Q: The target is a Bet v I/Major latex protein domain-containing protein from Apioideae.
Target sequence: MFGTLSGELEVNAPASALWEVYGSLQLAAIVEKGFTDVLEKIEVVEGDGSVGTVLDIVYRPGVAPFPSYKEKFITIDNEKRIKETLAVEGGYLEMGFDRFFVRLEIIEKDEKSSITRATIEYELKEESAANVSMVSIDALMGIMSIANAHILAKTN
Starting nanobody, numbered sequentially along the chain: QVQLVESGGGLVQAGGSLRLSCAASGRTSSIVAMGWFRQAPGKERDIVAAIFWGGDITYYADSVKGRFTISRDNAKNTVYLQMNSLKPEDTAVYYCNAARGLFLYYEGYSSWGQGTQVTVSS

Computed backbone of the complex, before any changes:
């Protein structure tokens, strides 16, 4: 089974200011500090923030259906302001997802305002179809909300 | 949009048993996980046990493993915590949490019950 989910936020910040964070490891640092309710840590296990970087996302015990997963940066497009990641180990893959993919986009509205968009694309084995309930845009919406608020505080 | 009502707490002697229930109402079709947390006086709220709908995956804190069992009844939108071999250290207020997203405990995307007191005397 295949599926796609998306969510957007409007933000009164320049696209370049947003991209400085979203397109780098700064986003991971903000997320790690902003989601201590559910996250134990986010570790860089390979790479420097460019394409090929692998993050290990580690949850607090028992708050998620798996203890951790790894995601790999497969696209960082500075011209289009697009960052794409793919789950490569643990977590979703152990739950029967053949593919779990995230796209983050910064879309310029004007000089001072932008849209931040998150998209999940997934492929789930038919025998694991009940696990579709674990696909939720809510975590990514929360990530964008915290990051955008942090960036707004800095650009004012 | 989801209301949780815990029950089954009380006073019990060490070595005894209790069964906690958490009944969910409201928009329950969005619930994908439920769990039990506990808070002793002066301490932070800690996870005790959780059950996730996908594959009926369960979690137990090390301190309760082998003594507590979490289970669910989908027809009643209810989760249970069977608590055996109780110790004074298990004394706390027990809270039920239900998640509509991936994560228990996550503010804005989960709901809490009012809590039920469990007291284990020596």
């Amino acid at each position: 089974m295949f599926g796609t989910l998306s969510g957007e936020l409007e933000v009164n910040a320049p696209a370049s200011a947003l991209w400085e964070v979203y397109g780098s490891l700064q986003l991971a640092a903000i997320v790690e500090k902003g989601f201590t309710d559910v996250l134990e840590k986010i570790e860089v296990v390979e790479g420097d923030g460019s394409v090929g970087t692998v993050l290990d996302i580690v949850y607090r015990p028992g708050v998620a259906p798996f203890p951790s997963y790894k995601e790999k940066f497969i696209t960082i497009d500075n011209e289009k302001r697009i960052k794409e990641t793919l789950a490569v180990e643990g977590g979703y893959l152990e739950m029967g997802f053949d593919r779990f993919f995230v796209r983050l986009e910064i879309i310029e509205k004007d000089e001072k305002s932008s849209i931040t968009r998150a998209t999940i694309e997934y492929e789930l084995k038919e025998e694991s179809a009940a696990n579709v309930s674990m696909v939720s845009i809510d975590a990514l919406m929360g990530i964008m909300s915290i990051a955008n608020a942090h960036i707004l505080a800095k650009t004012n | 949009q989801v209301q949780l009502v815990e029950s089954g707490g009380g006073l019990v002697q060490a070595g005894g048993s209790l069964r906690l229930s958490c009944a969910a109402s409201g928009r329950t079709s969005s619930i994908v996980a439920m769990g039990w947390f506990r808070q002793a006086p002066g301490k932070e709220r800690d996870i005790v046990a959780a059950i996730f709908w996908g594959g009926d995956i369960t979690y137990y804190a090390d301190s309760v493993k082998g003594r507590f069992t979490i289970s669910r009844d989908n027809a009643k939108n209810t989760v249970y915590l069977q608590m055996n071999s109780l110790k004074p250290e298990d004394t706390a207020v027990y809270y039920c949490n239900a998640a509509r997203g991936l994560f228990l405990y996550y503010e804005g995307y989960s709901s809490w019950g009012q809590g039920t007191q469990v007291t284990v005397s020596s």
The shifts in binding discussed here, like the structures, are a model's computed predictions; none has been observed in an experiment.
The first round combines G55Y + L104I + Y105H, one substitution in CDR2 and two in CDR3. Does this give the target a stronger partner than the reference, which for now is the starting design?

A: No, a much weaker one is predicted. In the reference, the binder's Leu104 forms a backbone-to-backbone hydrogen bond with the target's Val63, Tyr105 rests against Asp37, and Gly55 only just reaches Asn131. The model cannot place the variant dependably, so its new contacts are unknown. Swapping Gly for bulky Tyr may cause crowding, but the three changes can't be separated. The starting design remains the reference.

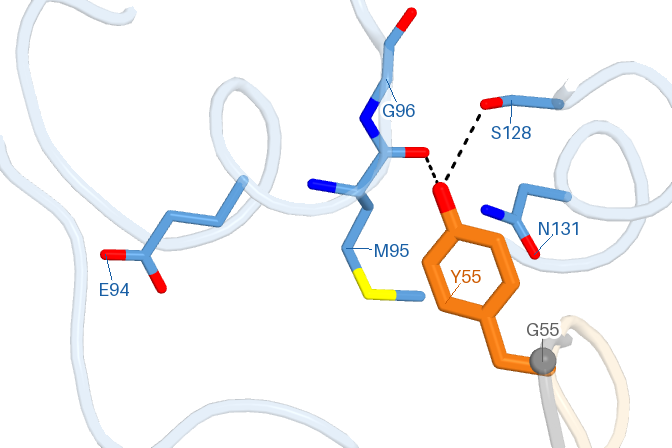
Close-up of G55Y near the target's Met95 and Asn131, with the old side chain gray, the new one orange and the target's residues blue. Each close-up shows one of several predicted models, with close polar atoms joined by dashes; some don't hold up in repeat predictions, and the text doesn't count them.

Q: Next is F52L, in CDR2. Relative to the reference, is the variant a tighter or a looser binder?

A: Looser, by a wide margin, in the model's estimate. Phe52 sits against Val63, Ala64 and Pro65, a nonpolar stretch of target loop. Leu is also nonpolar, but it is smaller and has no aromatic ring, which probably costs contact here. No reliable pose emerges for the variant, so that remains an inference. Phe52 stays.

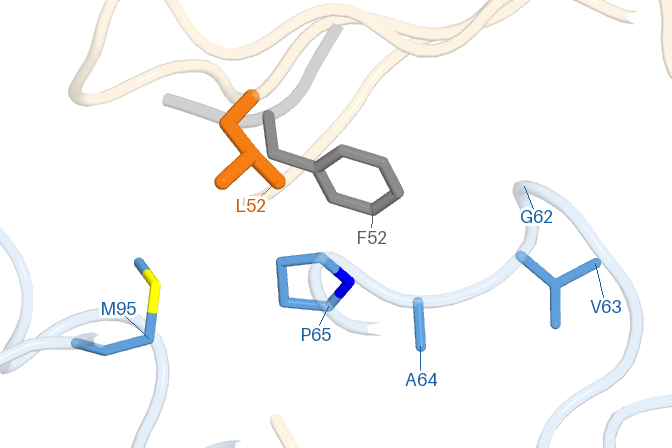
Close-up of F52L, with the variant laid onto the earlier design's pose, beside the target's Val63, Ala64 and Pro65.

Q: Does Y109H, near the end of CDR3, compromise binding?

A: It doesn't; binding is predicted to strengthen. Tyr109 lies against the target's Asp138, and His109 does too, so the listed contacts alone don't explain the gain. One plausible reason is that His can carry a positive charge, which would suit an acidic neighbor. Y109H is carried forward into the new reference.

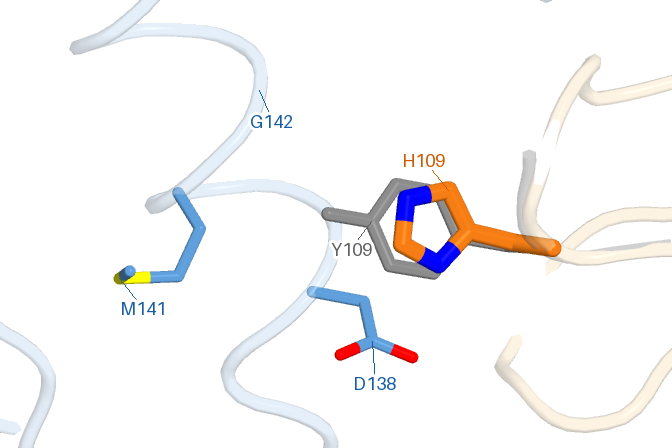
Close-up of Y109H beside the target's Asp138, Met141 and Gly142.

Q: On that reference, G54R + Y105V + Y106F are made together. For binding to the target, is the variant an upgrade or a downgrade?

A: A downgrade, and a large one by prediction. Gly54 comes only marginally close to the target's Met95, Asn131 and Met134. Tyr105 contacts Asp37 and Arg60, while Tyr106 lies against Phe35 and Val38. The variant has no trustworthy pose. Val105 gives up an aromatic ring and a hydroxyl next to two charged residues, which may contribute, but the round doesn't isolate any one change. The reference is unchanged.

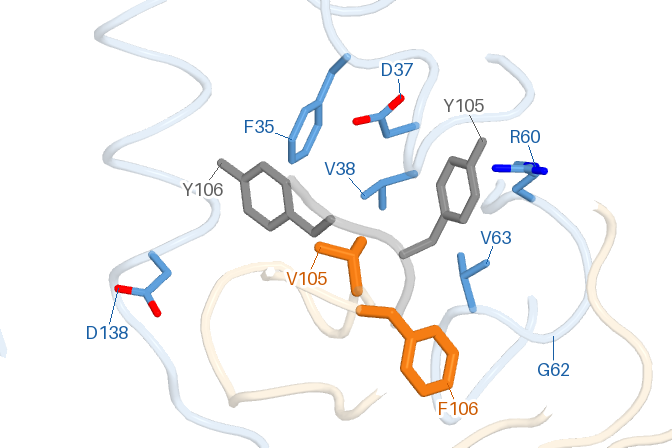
Close-up of Y105V and Y106F, with the variant laid onto the earlier design's pose, near the target's Phe35, Asp37, Val38 and Arg60.

Q: Label the L102P + L104R + Y105F variant, all in CDR3, as gain, loss or neutral with respect to binding.

A: Loss, predicted to be severe. Leu102 packs against the target's Pro65 and Met134. Leu104 touches Val63 as well as sharing the backbone hydrogen bond with it, and Tyr105 meets Asp37 and Arg60. What replaces these contacts is unclear, because the modelled pose is unreliable. Arg104 would bring a charge to a spot where a nonpolar side chain meets Val63, a likely handicap, though the blame can't be divided among the three. None is kept.

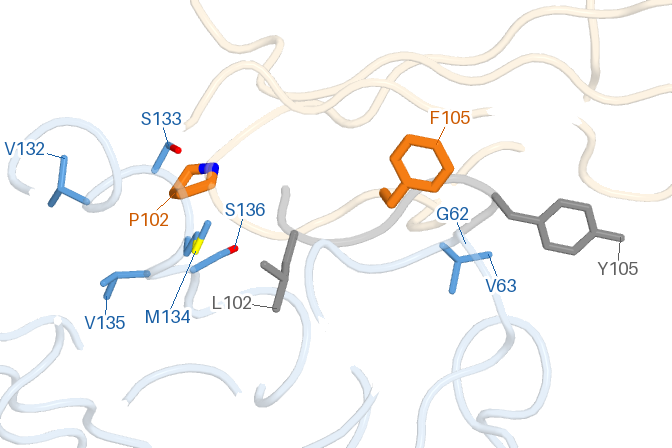
Close-up of L102P and Y105F, with the variant laid onto the earlier design's pose, near the target's Val63, Ser133 and Met134.

Q: What would you expect if G101N, in CDR3, were applied to the reference?

A: Expect weaker binding, by a clear but not drastic step. Gly101 hardly meets the target, coming close only to Ser136. Asn101 gains contact with Asp138, yet Leu104 loses its side-chain contact with Val63 and Tyr105 loses Arg60. The larger side chain probably disturbs its neighbors by more than its own new contact repays. Gly101 stays in the reference.

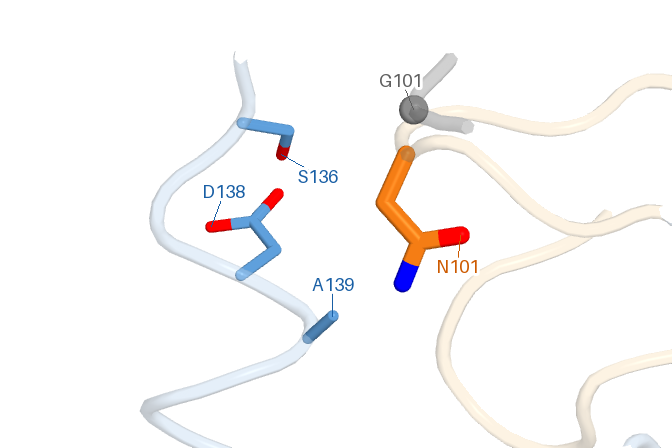
Close-up of G101N near the target's Ser136, Asp138 and Ala139.

Q: Does L102M give the target a stronger partner than the reference?

A: Yes, a stronger one is predicted. Leu102 touches Pro65 and Met134. Met102 keeps both and adds Tyr59, Phe66 and Tyr92, while the backbone of the binder's Glu107 gains a hydrogen bond to Asp37. Met is nonpolar like Leu but longer and more flexible, which likely lets it cover more of this greasy patch. L102M joins Y109H in the reference.

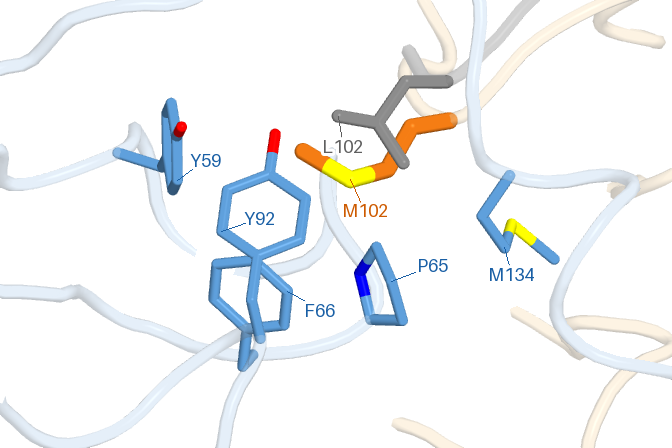
Close-up of L102M among the target's Tyr59, Pro65, Phe66, Tyr92 and Met134.

Q: Now G54A + G101N + E107K, with G101N back in new company. Is this variant a tighter or a looser binder than the reference?

A: Tighter, according to the prediction. Ala54 now packs against Asn131 and Met134, which Gly54 only grazed. Asn101 forms a hydrogen bond to Asp138. Lys107 keeps the backbone hydrogen bond to Asp37 and replaces a Glu whose negative charge sat near that Asp; removing this repulsion plausibly helps. Tyr106 also gains contact with Asp138. G101N alone was predicted to hurt in an earlier reference, so its value may depend on context, and the gain belongs to the set. All three are carried forward.

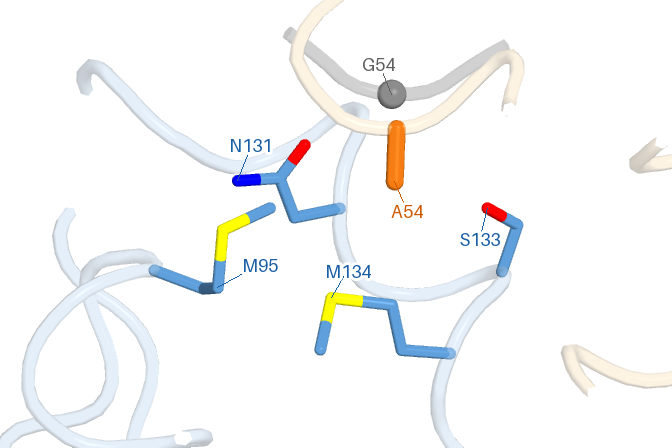
Close-up of G54A near the target's Asn131, Ser133 and Met134.

Q: Does I57L + Y106W + H109F compromise binding?

A: Yes, binding is expected to be weaker, though not drastically. Leu57 keeps Ile57's contacts with Pro65 and Met95. Trp106 still meets Phe35, Val38 and Ala139, but loses Tyr106's contact with Asp138 and its hydrogen bond to that residue's backbone. Phe109 stays against Asp138 without the hydrogen bond His109 made, and Phe103 loses Ala139. Fewer polar links to Asp138 probably account for part of the loss, but the substitutions aren't separated. The reference stands.

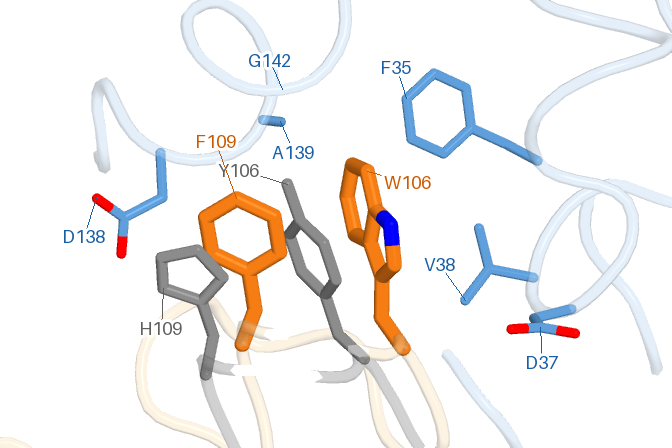
Close-up of Y106W and H109F near the target's Phe35, Val38, Asp138 and Ala139.

Q: For F52Y + Y59R + L104F, two substitutions in CDR2 and one in CDR3, is the result an upgrade or a downgrade?

A: A downgrade, predicted to be large. All three positions face the same target loop: Phe52 on Val63, Ala64 and Pro65, Tyr59 on Pro61 and Gly62, and Leu104 on Val63. The model finds no pose worth trusting. Arg59 would exchange an aromatic ring for a charge beside Pro61, which may be unfavorable, but the cause can't be pinned to one substitution. None is adopted.

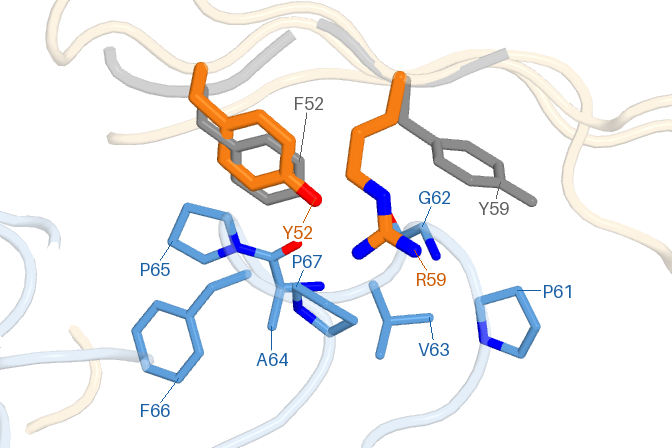
Close-up of F52Y and Y59R, with the variant laid onto the earlier design's pose, near the target's Pro61, Gly62, Val63 and Pro65.

Q: F52L returns, this time on the updated reference. Gain, loss or neutral?

A: Loss, again a large one by prediction. Phe52 still covers Val63, Ala64 and Pro65, and the Leu variant again lacks a dependable pose. The improvements made elsewhere don't make this position tolerant of Leu, which fits the idea that the loop favors a full aromatic ring here. Phe52 is retained.

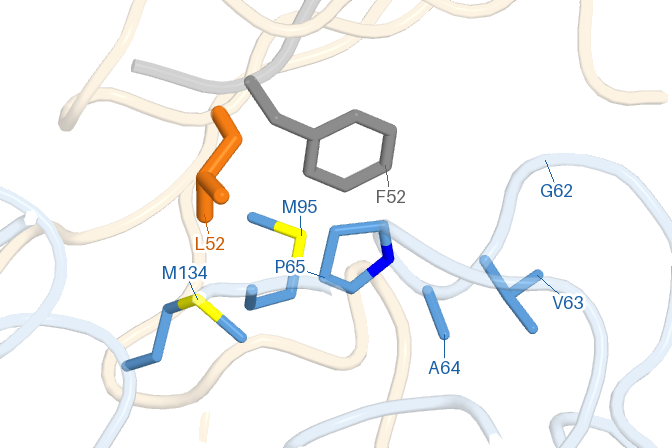
Close-up of F52L near the target's Val63, Ala64, Pro65 and Met95.

Q: What would you expect from L104F by itself?

A: Expect much weaker binding. Phe104 still touches Val63, but the backbone hydrogen bond to that residue is gone. Nearby, Met102 loses Met134, Tyr105 loses Arg60 and Tyr106 loses Asp138. Phe is nonpolar like Leu but bulkier, so it probably fits poorly and shifts its neighbors. Leu104 stays.

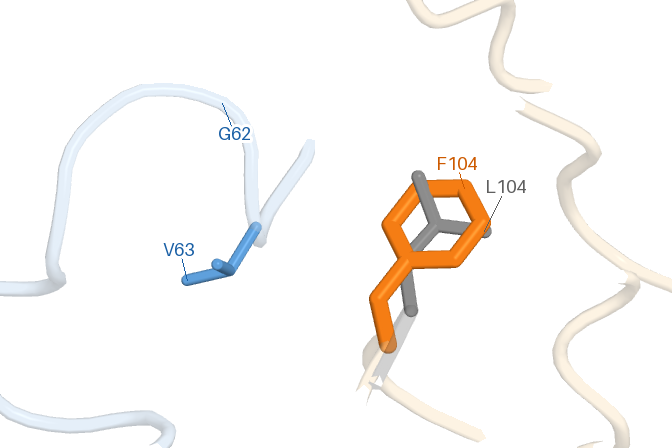
Close-up of L104F near the target's Gly62 and Val63.

Q: Does F103Q, also in CDR3, give the target a stronger partner than the reference?

A: No, a far weaker one is predicted. Phe103 packs against Val38, Tyr59, Ala64 and Ala139, a largely nonpolar setting. Gln is polar and has no ring, so it likely suits these neighbors badly. The variant's own contacts can't be read, as its pose is not dependable. Phe103 is kept.

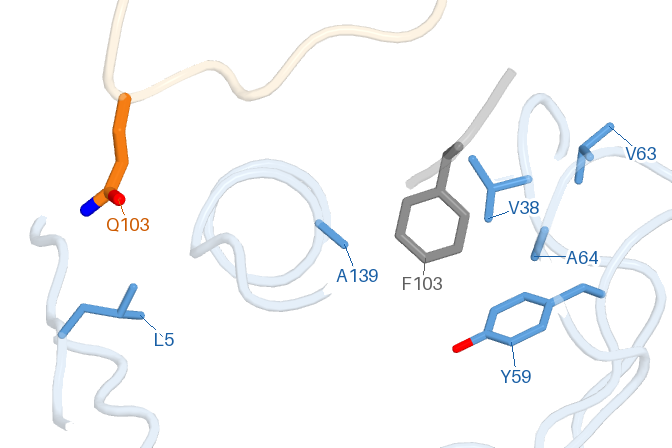
Close-up of F103Q, with the variant laid onto the earlier design's pose, near the target's Val38, Tyr59, Ala64 and Ala139.

Q: Take F52W + G55D + M102L, the last of which restores the original residue at 102. Tighter or looser than the reference?

A: Looser, by a large predicted margin. Trp52 keeps Phe52's contacts and adds Gly62, and Asp55 has a hydrogen bond to Asn131 in place of the one from Gly55's backbone. Leu102, however, gives up Phe66 and Tyr92, consistent with its shorter reach. Val32 also loses Ser133, Leu104 loses its packing on Val63, and Tyr106 loses Asp138. Which substitution does the most harm is unresolved. The reference is unchanged.

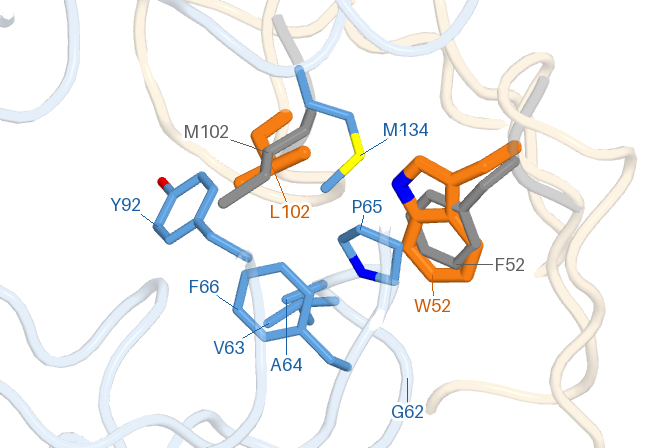
Close-up of F52W and M102L near the target's Gly62, Val63, Pro65, Phe66 and Tyr92.

Q: Does L104R alone compromise binding?

A: Yes, severely, by prediction. Arg104 forms a hydrogen bond to the backbone of Gly62, but both of Leu104's links to Val63 disappear. Asn101 loses its hydrogen bond to Asp138, Tyr105 loses Arg60 and Tyr106 loses Val38. A long, charged side chain is probably a poor substitute for a compact nonpolar one here. Leu104 remains.

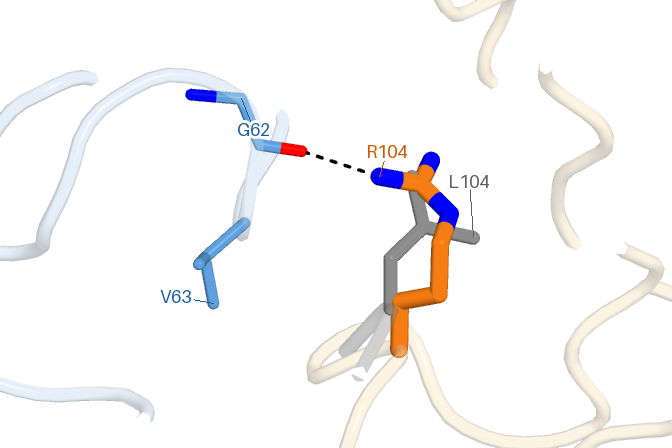
Close-up of L104R near the target's Gly62 and Val63.

Q: Which design is the overall best, and what does it carry?

A: It is the reference with G54A, G101N, L102M, E107K and Y109H, predicted to bind far better than the starting design.
Final sequence: QVQLVESGGGLVQAGGSLRLSCAASGRTSSIVAMGWFRQAPGKERDIVAAIFWAGDITYYADSVKGRFTISRDNAKNTVYLQMNSLKPEDTAVYYCNAARNMFLYYKGHSSWGQGTQVTVSS

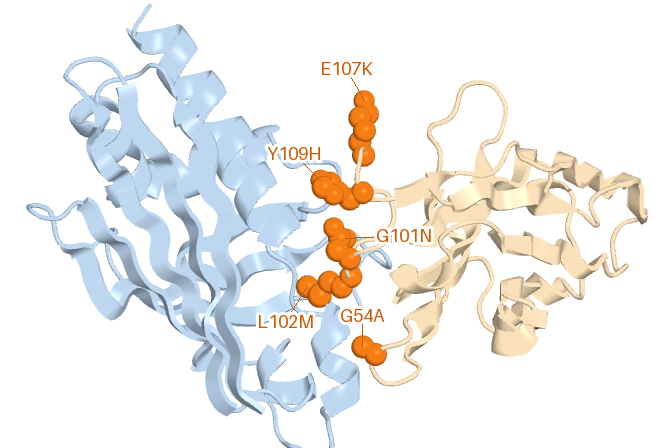
The whole final complex, with the target pale blue, the binder pale orange and the side chains that differ from the start shown as orange spheres.

Q: What does this target want from a binder?

A: The predictions favor a nonpolar, partly aromatic surface against the target's loop from Pro61 to Phe66, with polar or positively charged groups near Asp37 and Asp138.

Keep Phe52: Leu fails twice by itself, and Tyr and Trp appear only in losing combinations. Keep Phe103, where polar Gln is predicted to be costly. Position 104 wants Leu: Phe and Arg each fail alone, and Ile fails in company. At 102, a long, flexible nonpolar side chain such as Met is favored over Leu.

Near the acidic residues, His109 is favored over Tyr. Lys107 and Asn101 look useful in the final combination, but Lys107 is never tested alone, and Asn101 alone is predicted to hurt an earlier version. Tyr105 and Tyr106 are best left in place, though their replacements are tested only in groups. At 54, small Ala appears in a winning set and bulky Arg in a losing one.

The main things to avoid are polar or charged side chains at 103 and 104, loss of the ring at 52, and, more tentatively, negative charge near Asp37 and bulk at 54 or 55.